User: How does this 89-residue minibinder sit on its target, an acyl-CoA hydrolase from Planctomycetia?

Target: MSSPLTLSHRLVLPQDVNHHQTLYAGSLLKYALEAAYVTASQTVGPSANLVLRRVLNIECRRPVPLGTTVTIQGMPLYAARAYLVIGLVGEPWKTSRSVEEEAWLEGLMGFAQTDREGRPAPLPEDLVLGDPQELEVSDSMQKAWARILKRWKKLQTIR

Starting design: MSRKEEFKKRVEELLREAKEKGEDDLEVMKDFLEKHQYLSNKYLGIEPKDYITYELELDFKRKPDGTLELKVIIIDEDGNIDIFDFSVS

The predicted pose of the binder on its target:
Amino acid sequence: MSSPLTLSHRLVLPQDVNHHQTLYAGSLLKYALEAAYVTASQTVGPSANLVLRRVLNIECRRPVPLGTTVTIQGMPLYAARAYLVIGLVGEPWKTSRSVEEEAWLEGLMGFAQTDREGRPAPLPEDLVLGDPQELEVSDSMQKAWARILKRWKKLQTIR
Amino acid sequence: MSRKEEFKKRVEELLREAKEKGEDDLEVMKDFLEKHQYLSNKYLGIEPKDYITYELELDFKRKPDGTLELKVIIIDEDGNIDIFDFSVS
Repeated sequence: MSSPLTLSHRLVLPQDVNHHQTLYAGSLLKYALEAAYVTASQTVGPSANLVLRRVLNIECRRPVPLGTTVTIQGMPLYAARAYLVIGLVGEPWKTSRSVEEEAWLEGLMGFAQTDREGRPAPLPEDLVLGDPQELEVSDSMQKAWARILKRWKKLQTIR
Repeated sequence: MSRKEEFKKRVEELLREAKEKGEDDLEVMKDFLEKHQYLSNKYLGIEPKDYITYELELDFKRKPDGTLELKVIIIDEDGNIDIFDFSVS
């Protein structure tokens, strides 16, 4: 249990694609939300009572064909008293007919921790955050995580 | 009725249906995100794409009295900002 990196896997199914047989952006947003939620829940542990408060940014950089199995990396990047920010990067993928060598997804999502009445509640003080600069990943993934970190740091000065 | 007014109407309908069905917060947001591109492209005139090239910010809240609130901020590639506020009780 050494890395706060969560992997989420999805198979792109017929109901998820447009008439060109590539992933709809709406289905992509659903995939991203689910990956971020799983990452946030694993980060917080048994006390998690998380609600999605914000989608701070999401970009899908490349089309994803029907039948592709995709993997989304999730990492906790920031925690305040009752607020947790998750970063997401979609890994390169390969099928029998196509290869995508670049990260296909970048995202930032914010979750609020709540009590049973929906009011802000504290996150555990022993949360472990990730550091994307410590990852041993491909050049494309390193660049994607660097962009996410830069974007998050910029958003912190405004929000 | 303008395209933006149609977008507002359709999102309100989605939120009311979710409230009537008793969907929890995660299910409401999953349904909205799944339909988001269709709604925005059709009613805001954003060109259909296989990918997202604009910034999307959502701020969702369920009040103790059951009211659903959703703020949607869309920032396009040129930096134009559209802000929508929804409240469904």

Reply: The structures and outcomes here are all computed predictions, with nothing measured. The binder's second helix lies against a target helix, with binder K30 and E34 forming salt bridges to target E34 and K30, respectively. A binder loop reaches target N18, A25 and C60, and the binder's first strand runs alongside target R53 to V55.

User: What does M to R at position 29 do?

Reply: Binder M29, in the second helix, rests against target L52. The mutant ranks far higher and becomes the parent sequence, the base for further swaps. Arginine keeps that contact and hydrogen-bonds to the L52 backbone, which probably anchors the helix to the target strand.

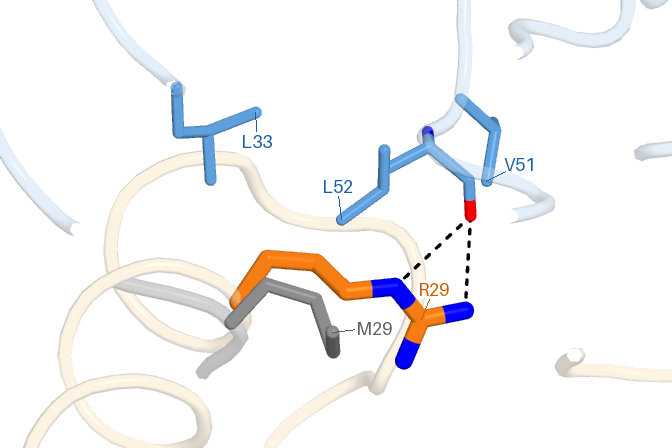
M to R at position 29, with the old side chain gray, the new one orange, and target L33, V51 and L52 blue. Throughout, dashed lines are the polar contacts of just the one model drawn; the text counts only contacts that most of the models share.

User: What about D to R at position 24, E to V at 34, L to N at 56 and E to L at 57?

Reply: Binder D24 touches target V51, and binder E34 pairs with target K30. On the binder strand, L56 grazes target V55 to I58, while E57 meets target L56. This mutant falls far behind, with no reliable placement on the target. Losing the salt bridge may contribute, but the four swaps cannot be separated.

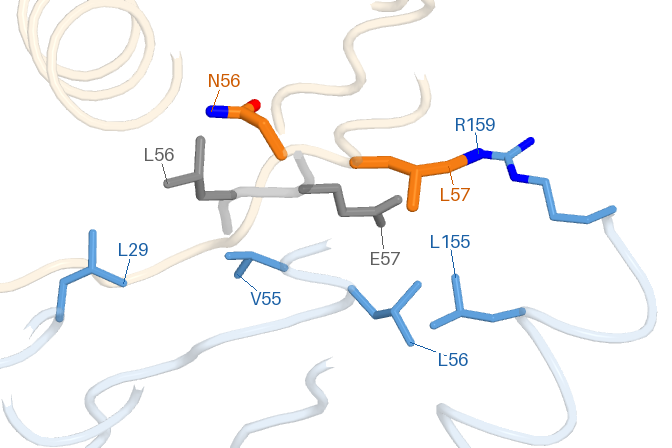
E to L at position 57 and L to N at 56, with target L29, V55, L56, L155 and R159.

User: And D to P at position 50?

Reply: Binder D50, in the loop, only brushes target N18 and T22. The mutant ranks far lower, and its binding position is uncertain. Those faint contacts explain little; proline may restrict this version of the loop unfavorably.

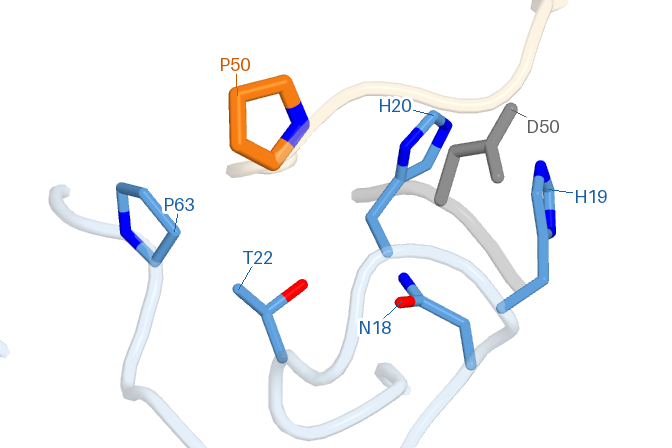
D to P at position 50, overlaid on the parent's pose, with target N18, H19, H20, T22 and P63.

User: Suppose we combine R to Q at position 29, E to Q at 34, E to A at 57 and D to R at 59.

Reply: Binder R29 bonds to target L52, and binder E57 touches target L56. Binder E34 pairs with target K30, and binder D59 with target R53 and R54. The combination comes out far behind, without a dependable complex. Putting arginine beside two target arginines could be costly, though no swap is isolated.

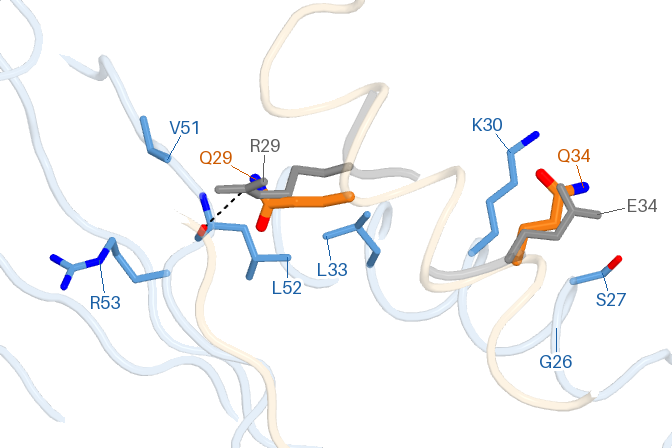
R to Q at position 29 and E to Q at 34, with target residues including G26, K30 and L52.

User: How does K to L at position 30 fare?

Reply: Binder K30 lies against target K30, L33 and E34, forming a salt bridge with the last. Leucine ranks far lower, and the prediction settles on no clear arrangement. The likely cost is the positive charge facing target E34.

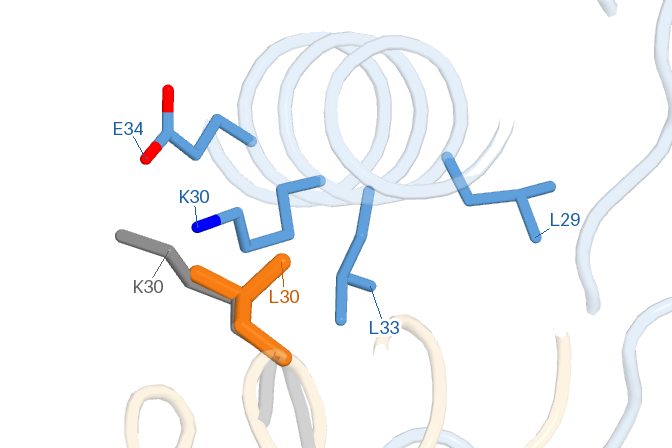
K to L at position 30, overlaid on the parent's pose, with target L29, K30, L33 and E34.

User: What of K to H at position 30, E to N at 34, L to W at 58 and F to Y at 60?

Reply: Binder K30 and E34 make the helix's salt bridges, while binder L58 and F60 pair backbone to backbone with target V55 and R53. The mutant lands far behind the parent sequence and cannot be placed reliably. Lost charges and added bulk are both plausible causes.

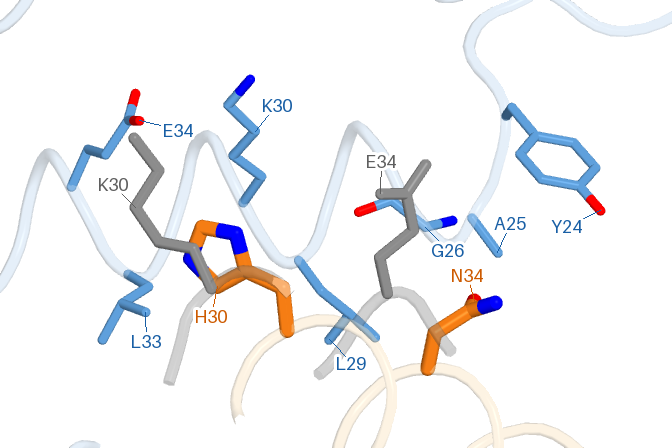
K to H at position 30 and E to N at 34, with target residues including G26, K30, L33 and E34.

User: And F to Y at position 60 alone?

Reply: Binder F60 leans on target R53 as well as bonding to its backbone. This swap by itself ranks far lower, leaving no trustworthy pose. Tyrosine adds only a hydroxyl, so the site may lack room or a partner for it, but the contacts do not settle that.

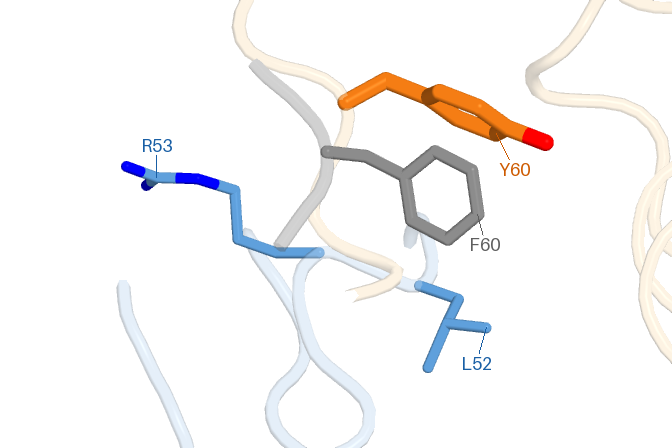
F to Y at position 60, overlaid on the parent's pose, with target L52 and R53.

User: What happens with I to M at position 52?

Reply: Binder I52, in the loop, hardly reaches target A25 and C60 in the parent sequence. The mutant comes out ahead and is carried forward. Methionine nestles against target A25, L29 and I58, suggesting that a longer, unbranched side chain fits this nonpolar patch better.

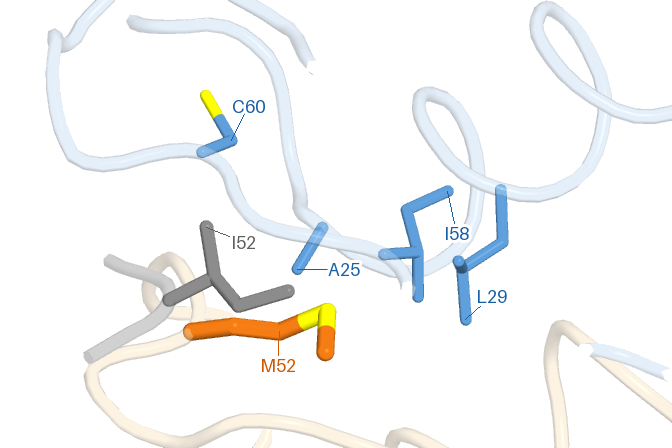
I to M at position 52, with target A25, L29, I58 and C60.

User: How about R to H at position 29, E to I at 34, E to R at 55 and L to F at 58?

Reply: Binder R29, E34 and L58 engage target L52, K30 and V55, respectively. Binder E55 hydrogen-bonds to target N57, close to the like charge of target E59. The mutant ranks far lower, with no convincing docked structure. Arginine could suit target E59, but any benefit may be swamped by changes at the other three sites.

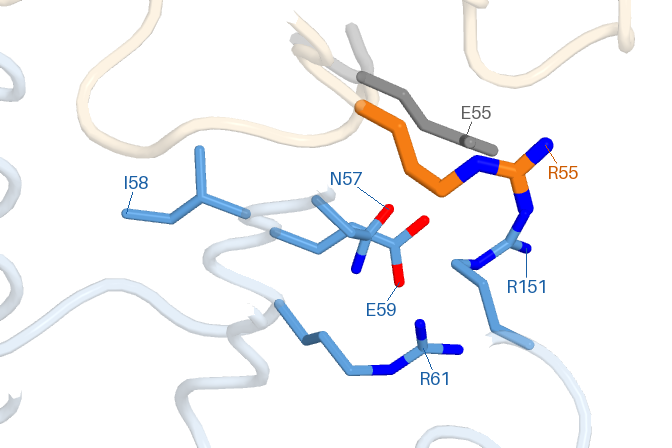
E to R at position 55, with target N57, I58, E59, R61 and R151.

User: What does E to Y at position 23 do?

Reply: Binder E23 sits in a loop with no lasting target contact. The mutant ranks about level, so the parent sequence stays. Tyrosine finds no steady partner either, which probably explains the indifference.

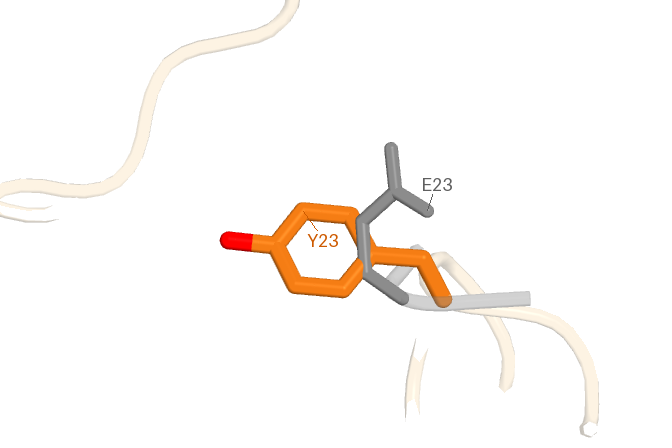
E to Y at position 23, with no target residue near enough to draw.

User: And E to Y at position 23 with Q to G at 37, P to D at 48 and D to P at 50?

Reply: Binder E23 has no steady partner. Binder Q37 touches target A25, G26 and L29, bonding to the G26 backbone. Binder P48 skims target Y24, and binder D50 shares a backbone hydrogen bond with target A25. The mutant ranks higher, and all four swaps enter the parent sequence.

Binder G37 makes only light contact, D48 hydrogen-bonds to target H19 and H20, and P50 rests on target H20 with a backbone bond to target T22. Binder Y38 also gains contact with target Y24. The loop seems to settle differently, which may be why a proline that fares badly alone is accepted here. This comparison credits no single swap.

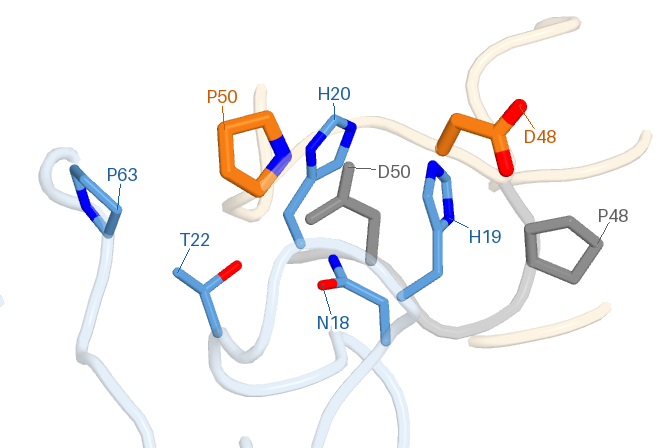
D to P at position 50 and P to D at 48, with the old binder overlaid on the new pose beside target N18, H19, H20, T22 and P63.

User: What about going back, R to M at position 29?

Reply: Binder R29 hydrogen-bonds to the backbone of target L52. The reversal comes out far behind. Methionine touches L52 but cannot donate that bond, supporting the idea that the bond is arginine's main contribution.

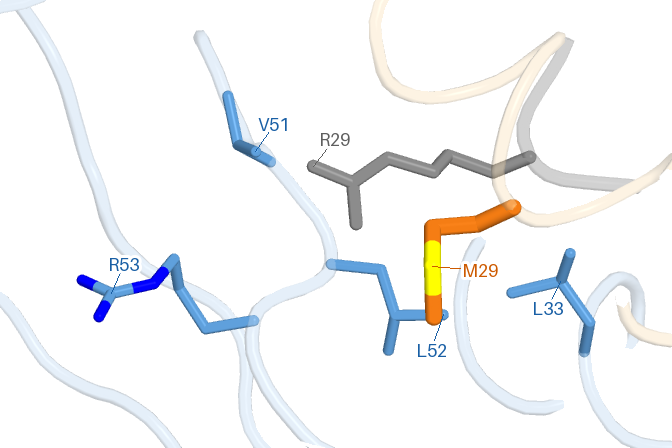
R to M at position 29, with target L33, V51, L52 and R53.

User: How does K to L at position 30 fare in this parent sequence?

Reply: Binder K30 still contacts target K30 and L33 and pairs with target E34. Again the mutant ranks far lower. Leucine touches all three residues but loses the salt bridge, which points to charge as the missing ingredient.

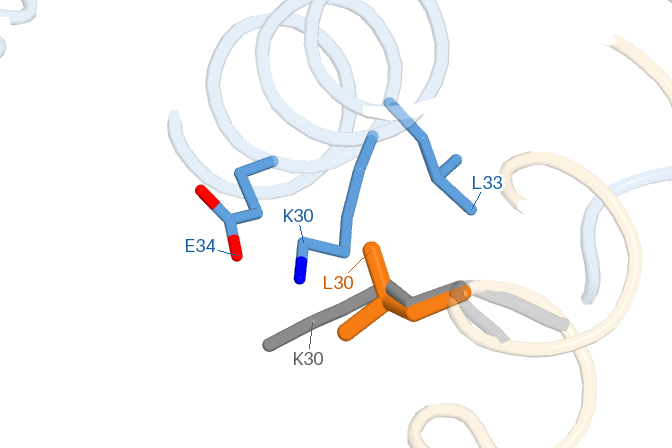
K to L at position 30, with target K30, L33 and E34.

User: And K to Y at position 30?

Reply: This replaces the same lysine, the partner of target E34. Tyrosine also falls far behind. It touches target L33 and E34 without a salt bridge, and binder L26 loses contact with target L33. An aromatic ring apparently cannot substitute for the charge.

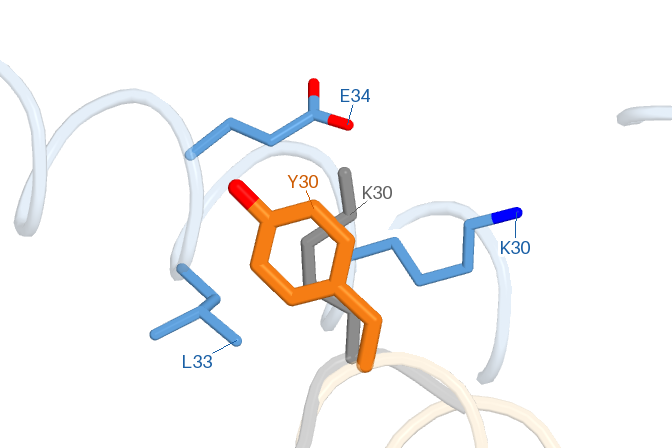
K to Y at position 30, with target K30, L33 and E34.

User: What happens with G to Q at position 37?

Reply: Binder G37, in the second helix, just grazes target A25, G26 and L29. Restoring glutamine ranks far lower. It contacts those residues more fully, but binder K49, M52 and L56 lose contacts with target N18, A25 and L29, respectively. Glycine therefore matters in this background, probably by leaving room for its neighbors to approach.

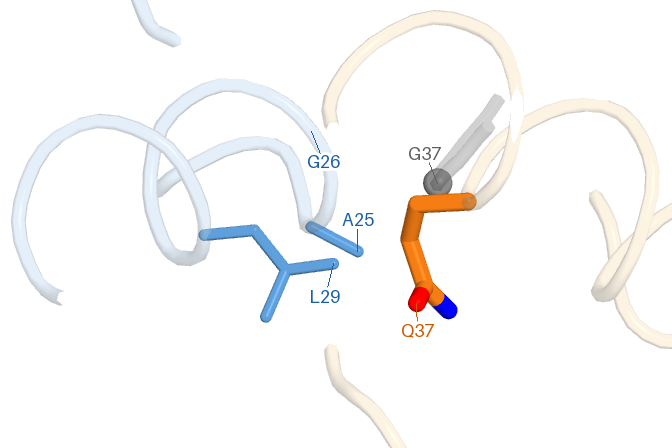
G to Q at position 37, with target A25, G26 and L29.

User: What about I to Y at position 73?

Reply: Binder I73, in the second strand, has only a glancing contact with target R159. The mutant comes out far behind, with no dependable placement. The interface contacts do not explain this; tyrosine might disturb the binder's own fold.

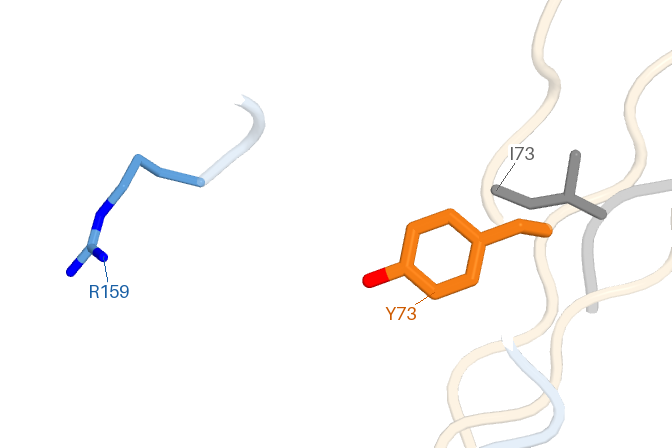
I to Y at position 73, with target R159.

User: And E to Q at position 55?

Reply: Binder E55, in the first strand, bonds to target N57 while lying against the negatively charged target E59. The mutant ranks higher and becomes the parent sequence. Glutamine keeps both contacts, probably with less repulsion. The gain comes despite binder M52 losing touch with target I58 and binder E57 losing a salt bridge to target R159.

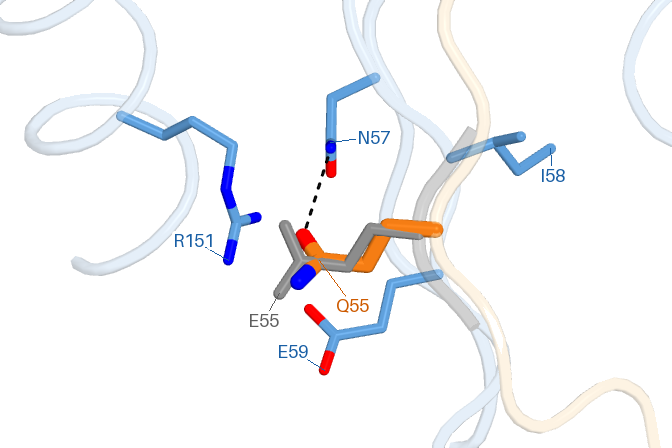
E to Q at position 55, with target N57, I58, E59 and R151.

User: Which design ranks highest overall?

Reply: It is this one: MSRKEEFKKRVEELLREAKEKGYDDLEVRKDFLEKHGYLSNKYLGIEDKPYMTYQLELDFKRKPDGTLELKVIIIDEDGNIDIFDFSVS

It carries Y23, R29, G37, D48, P50, M52 and Q55, and ranks far above the start, with a confidently predicted interface.

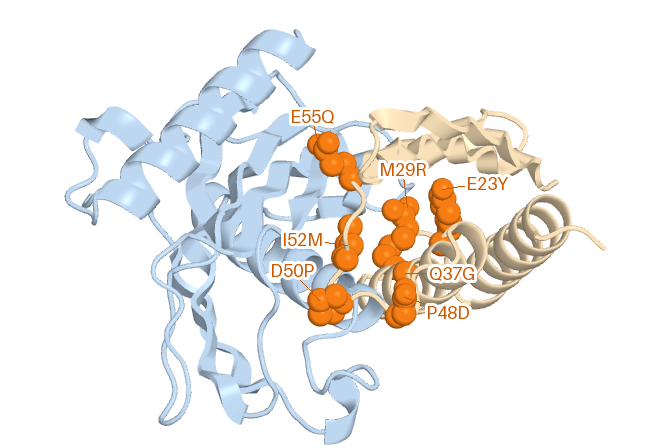
The whole final complex, with the target pale blue, the binder pale orange and side chains that differ from the start as orange spheres.

User: What does this target want from a binder?

Reply: On the binder helix, the predictions favor arginine at 29 to reach the backbone of target L52, and lysine at 30 to pair with target E34. Binder L26 and L33 supply nonpolar packing. Binder E34 pairs with target K30, though it is never swapped alone.

Around the binder loop, they favor glycine at 37 in the company of D48 and P50, and methionine at 52 against target A25 and L29. Along the binder strand, they favor neutral, polar glutamine at 55 beside target E59. The top design also keeps backbone pairing through binder L56, L58 and F60, and an acidic D59 facing target R53 and R54.

The predictions argue against trading the polar bonds at binder 29 and 30 for packing alone, restoring glutamine at 37 beside the altered loop, adding proline at 50 by itself, or placing tyrosine at 60 or 73.